# Nanobody mutations against the ParE toxin

Target, the ParE toxin of an Actinomycetes parDE type II toxin-antitoxin system: MYDVTTDQQAHAQLDALPAEALGYLAEARAVLEVAPWNGEPINTGYPDAPVRTLLFGAHGEGMVVYLILEDRRQVDLLKILWLS

Starting nanobody (VHH): QVQLQESGGGLVQPGGSLRLSCAASGFTFEDANMYWVRQAPEKGLEWVSTINNDGNLKYYKDSVKGRFTVSRDNAKNTLYLQMNSLKPEDAAQYYCATFGISGFQPAAYRGQGTQVTVSS

The site combines a largely hydrophobic strand surface (target L55, M63, V65, K79, L81) with loops carrying target I42, H59 to E61, and L83. Numbering is sequential along each chain and follows no antibody scheme. All structures and binding effects here are computed and still await experimental testing.

Each variant is compared with the reference, the best design so far, which is initially the starting nanobody. All mutations are in the binder.

## F99L

F99L, in CDR3, comes out behind in the prediction. F99 lies against target L55, E61, G62, M63, L81 and L83, whereas the leucine variant cannot be placed reliably. Leucine is still hydrophobic, so this patch may need the broad, flat ring.

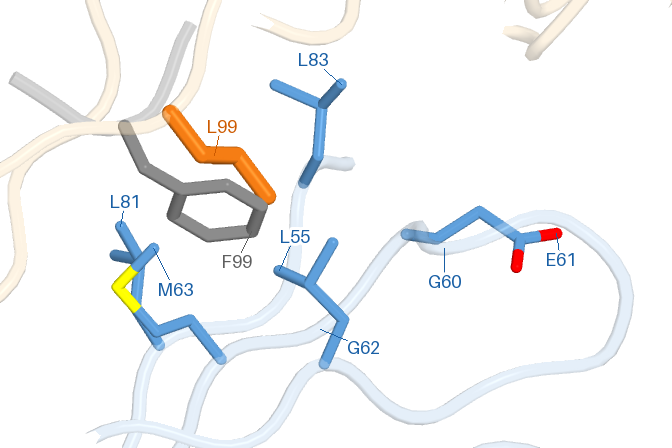
F99L near target L55, M63, L81 and L83, with the old side chain gray, the new one orange and target residues blue. Here and below, any dashes link polar atoms that lie close in one sampled model; the text counts only contacts that most of the models share.

## F99L/P106G

Combining F99L with P106G, also in CDR3, leaves the variant behind in the prediction. P106 rests on target I42 and V65, and its backbone hydrogen-bonds to target K79. The variant has no dependable pose. Glycine could loosen the loop, but F99L already loses the pose alone.

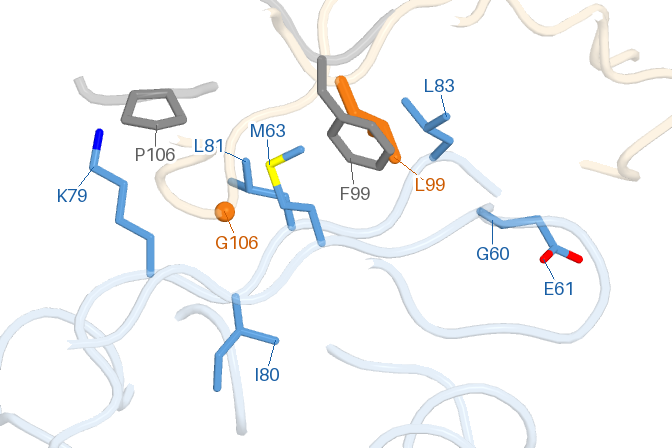
F99L/P106G laid onto the reference pose, near target M63, K79, L81 and L83.

## F99M/P106N

The prediction puts F99M/P106N behind the reference. A flexible chain replaces the ring on the hydrophobic patch, and a polar amide replaces the proline beside target I42 and V65. Either could explain why no clear binding mode emerges.

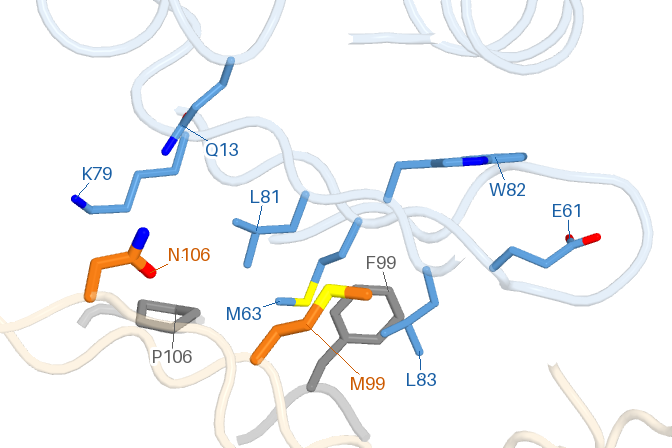
F99M/P106N with target E61, M63, K79, L81 and L83.

## T98M/P106Q/A107F

The CDR3 variant T98M/P106Q/A107F comes out behind in the prediction. In the reference, T98 only grazes target L83, and A107 target L81. Larger side chains could in principle extend those contacts, but the complex becomes uncertain. Crowding and loss of the proline are both possible causes.

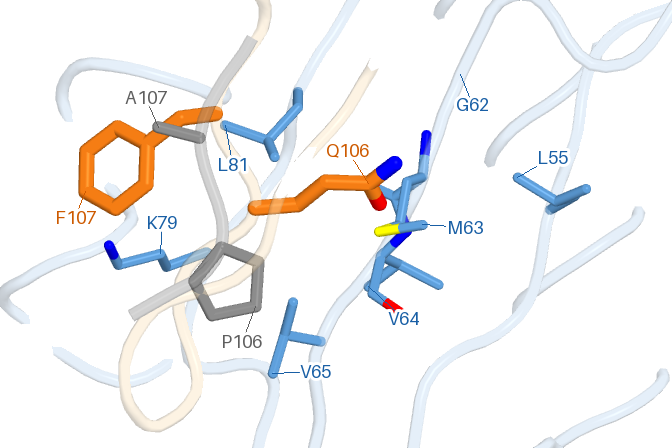
P106Q and A107F laid onto the reference pose, near target M63, V65, K79 and L81.

## Y35H/T50I/Y59N

Y35H/T50I/Y59N, spanning CDR1 and CDR2, falls behind in the prediction. Y35 hydrogen-bonds to the backbone of target G60 and contacts target L83. T50 hydrogen-bonds to the backbone of target H59, a residue that binder Y59 also leans on.

Isoleucine has no hydroxyl, and both tyrosine replacements are shorter. The variant has no reliable placement, plausibly because its hold on this target loop is disturbed in several places at once.

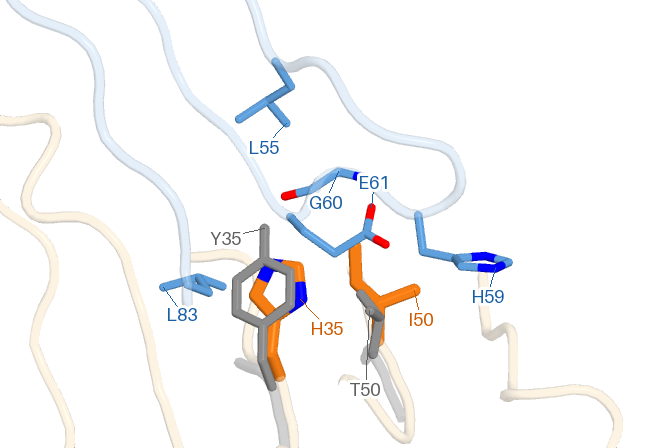
Y35H and T50I beside target H59, G60, E61 and L83.

## F99W

With F99W, the design comes out behind in the prediction. The phenylalanine's contacts around target M63 and L81 give way to an unresolved pose. Tryptophan is aromatic but bulkier, so together with F99L this suggests that size and shape both matter here.

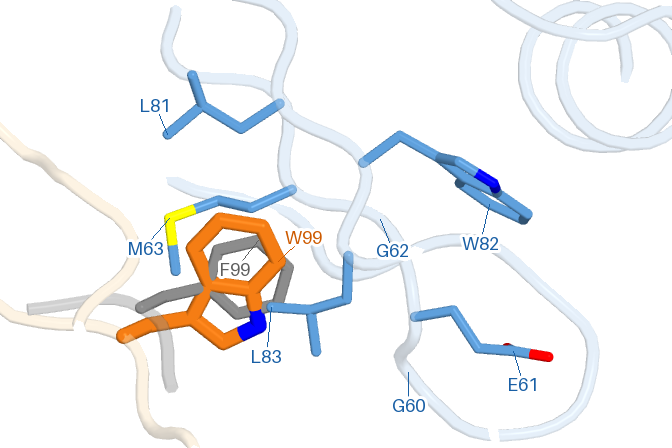
F99W among target E61, G62, M63, L81 and L83.

## A108I

A108I, in CDR3, comes out far ahead in the prediction and becomes the reference. Alanine scarcely reaches target L81 and L83, while isoleucine packs against both. Its branched hydrocarbon probably covers more of these leucines, extending the patch that F99 occupies.

Elsewhere, binder S102 gains a backbone-to-backbone hydrogen bond with target I42, and framework L45 loses its contact with target S84.

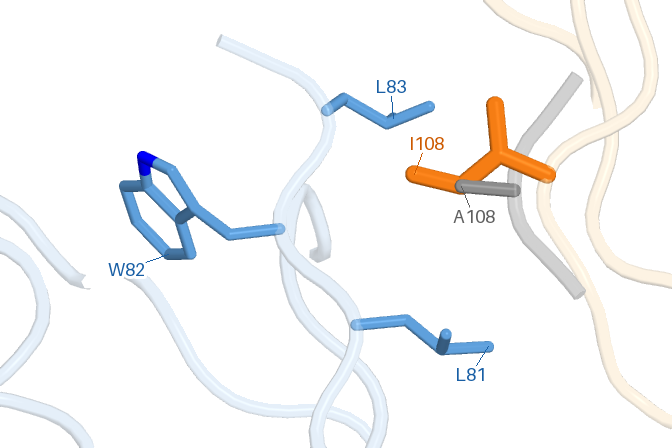
A108I beside target L81, W82 and L83.

## F104L

F104L comes out about level in the prediction and is not carried forward. Neither side chain at this CDR3 position keeps a steady contact with the target, which fits the neutral result. Binder L45 regains target S84 without evident benefit.

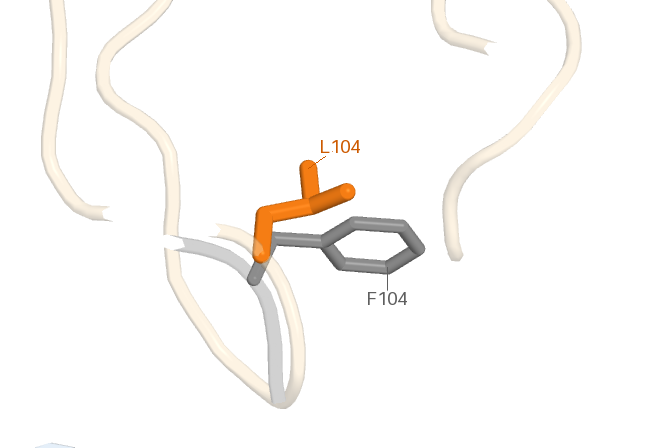
F104L, with no target residue close enough to be drawn.

## Q105D

In the prediction, the CDR3 mutation Q105D lands far behind. Q105 only brushes target K79. Aspartate might be expected to pair with that lysine, yet no trustworthy pose results. The light original contact does not explain so large a loss.

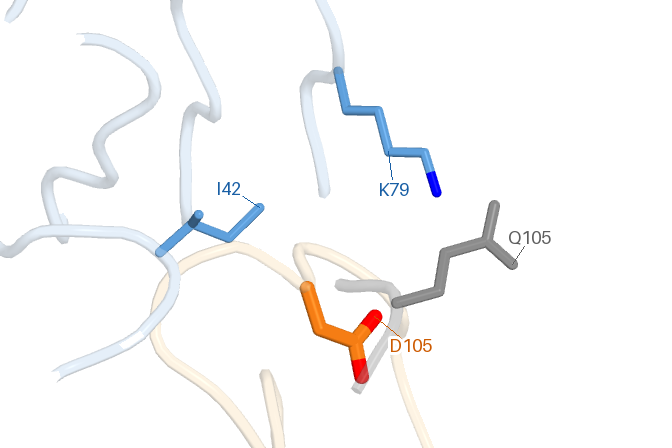
Q105D laid onto the reference pose, with target I42 and K79.

## Y35V/Q105I/P106Y

Y35V/Q105I/P106Y comes out far behind in the prediction. Valine cannot make the hydrogen bond from Y35 to target G60, isoleucine removes a polar group near target K79, and tyrosine puts a large ring where proline meets target I42 and V65. The binding mode becomes uncertain, and the three effects cannot be separated.

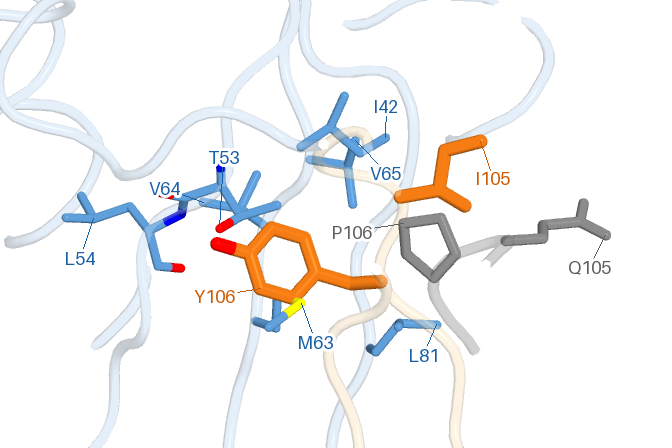
P106Y and Q105I laid onto the reference pose, near target I42, T53, M63 and V65.

## F99P

The prediction places F99P far behind. Proline cannot span target L55, M63, L81 and L83 as the phenyl ring does, and it also constrains the backbone and removes its NH. Both changes may contribute to the lack of a settled pose.

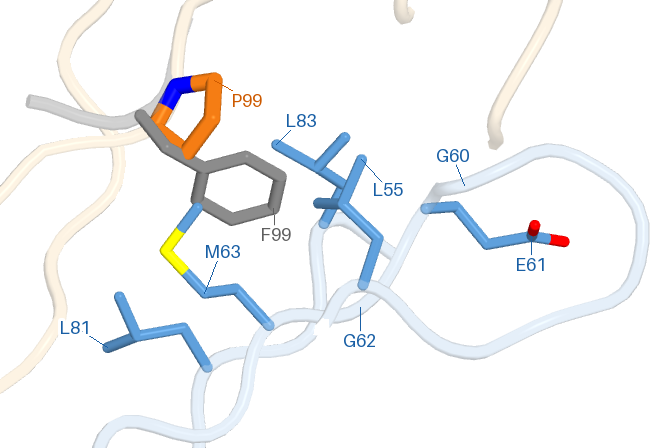
F99P laid onto the reference pose, among target L55, M63, L81 and L83.

## N33H/Y59F/G103A

N33H/Y59F/G103A, with one mutation in each CDR, comes out behind in the prediction. H33 packs against target L55, which asparagine hardly reaches, and F59 keeps the contact with target H59. A103, however, loses glycine's light touch on target I42 and N43, and the bond from binder S102 to target I42 disappears. That loss may outweigh the new packing.

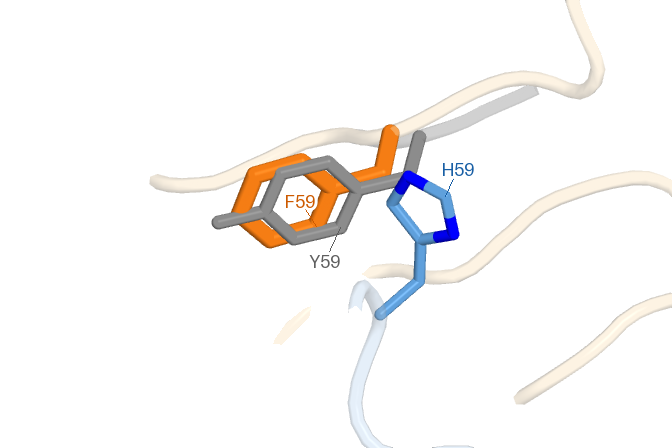
Binder Y59F beside target H59.

## G103P

G103P ends up behind in the prediction. The light contacts with target I42 and N43 and the S102 hydrogen bond vanish again, although binder P106 gains packing against target K79. Both variants that replace G103 lose the same bond, suggesting that glycine permits the backbone shape it requires.

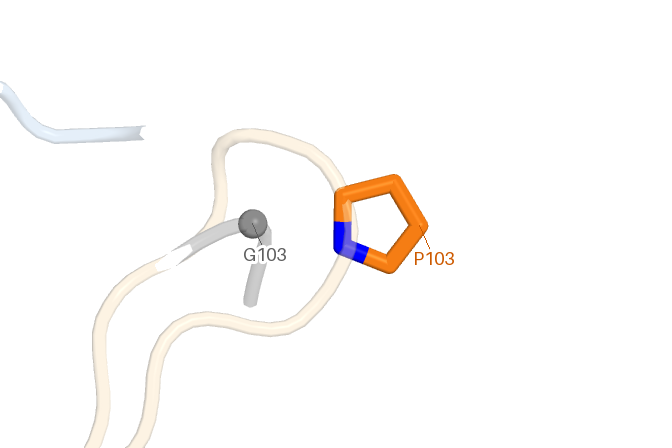
G103P with the old binder laid onto the new pose and no target residue close enough to be drawn.

## N33M/Y59M/I108Y

N33M/Y59M/I108Y comes out far behind in the prediction. M33 gains packing on target L55, M59 still meets target H59, and binder L45 recovers target S84. Y108 keeps target L83 but loses target L81. A poorer fit to the leucine pair is a plausible cause, though the methionines may contribute.

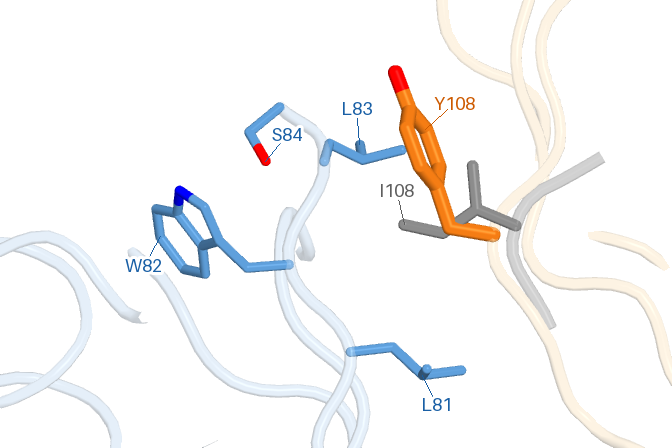
I108Y near target L81, W82, L83 and S84.

## N33Y/I101V

N33Y/I101V moves ahead in the prediction, and both mutations join A108I in the reference. Y33 turns a marginal contact with target L55 into packing, as suits a ring beside a leucine. In CDR3, I101 skims target I42 and M63, while V101 skims only I42.

The contacts point toward Y33, but no variant isolates it. H33 and M33 also reach target L55 in variants that fall behind, so this contact does not guarantee a gain.

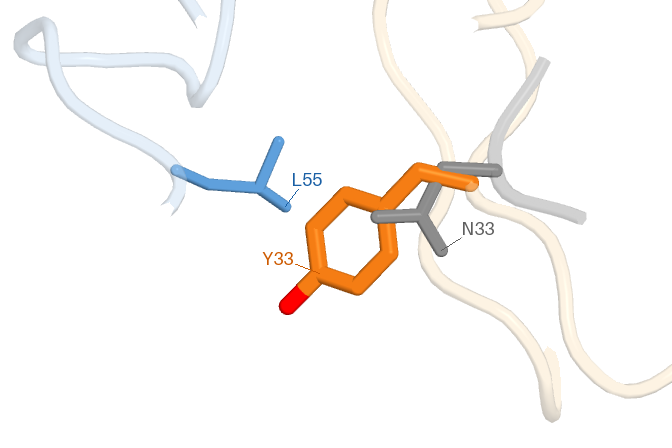
N33Y beside target L55.

## A32H/F104L/A107S

A32H/F104L/A107S comes out ahead in the prediction, and all three mutations are carried forward. Positions 32 (CDR1) and 104 have no steady target contact before or after, and S107 grazes target L81 just as alanine does.

The differences lie nearby: binder V101 now packs against target M63, and P106 trades packing on target I42 for K79. CDR3 may have settled differently, but the contacts do not reveal which mutation is responsible. F104L alone is about neutral on an earlier reference.

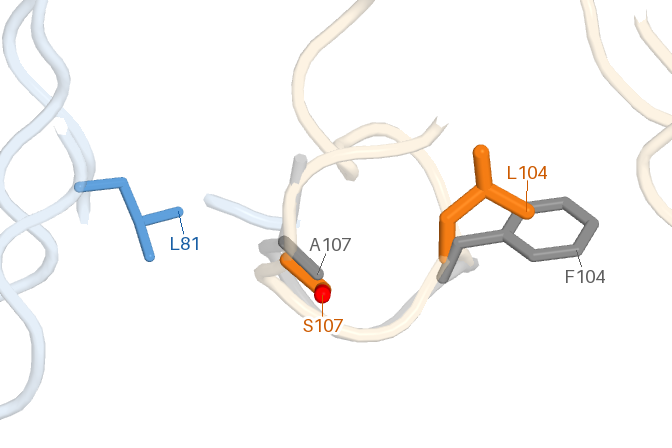
A107S and F104L, with target L81.

## The resulting design

The best design overall is A32H/N33Y/I101V/F104L/A107S/A108I. It comes out far ahead of the start in the prediction, with a confidently modelled interface.

Final sequence: QVQLQESGGGLVQPGGSLRLSCAASGFTFEDHYMYWVRQAPEKGLEWVSTINNDGNLKYYKDSVKGRFTVSRDNAKNTLYLQMNSLKPEDAAQYYCATFGVSGLQPSIYRGQGTQVTVSS

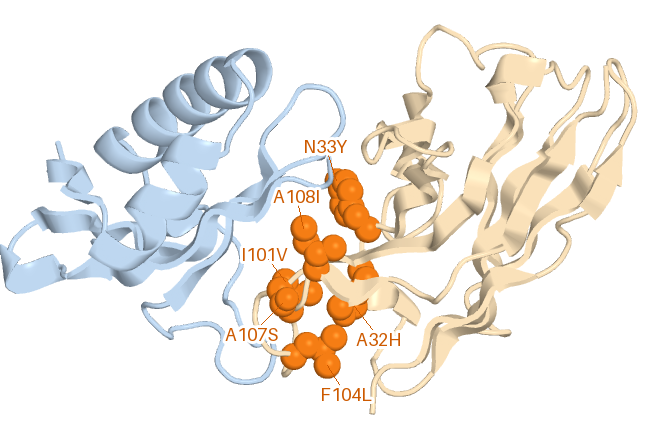
The whole final complex, with the target pale blue, the binder pale orange and side chains that differ from the start as orange spheres.

## What ParE wants from a binder

The predictions favor well-fitted hydrophobic cover of target L55, M63, L81 and L83. Binder F99 is central, and phenylalanine is preferred over every replacement tried. Isoleucine at 108, reaching both target L81 and L83, gives the only gain traceable to a single mutation. An aromatic Y33 on target L55 and a small aliphatic V101 on target M63 complete the cover.

Around this patch, the favored designs hydrogen-bond to the target's backbone. The hydroxyl-bearing Y35 and T50 engage target G60 and H59, supported by the rings of binder W47 and Y59, and the S102 backbone pairs with target I42. In the final model, the backbones of P106 and W47 also bond to target K79 and S84, respectively. Glycine at 103 and proline at 106 appear worth keeping, though P106 is only ever changed alongside other residues.

The predictions disfavor resizing F99, stiffening position 103 and placing aspartate at 105. On the weaker evidence of combined mutations, they also disfavor tyrosine at 108 and removing the hydroxyls at 35 and 50.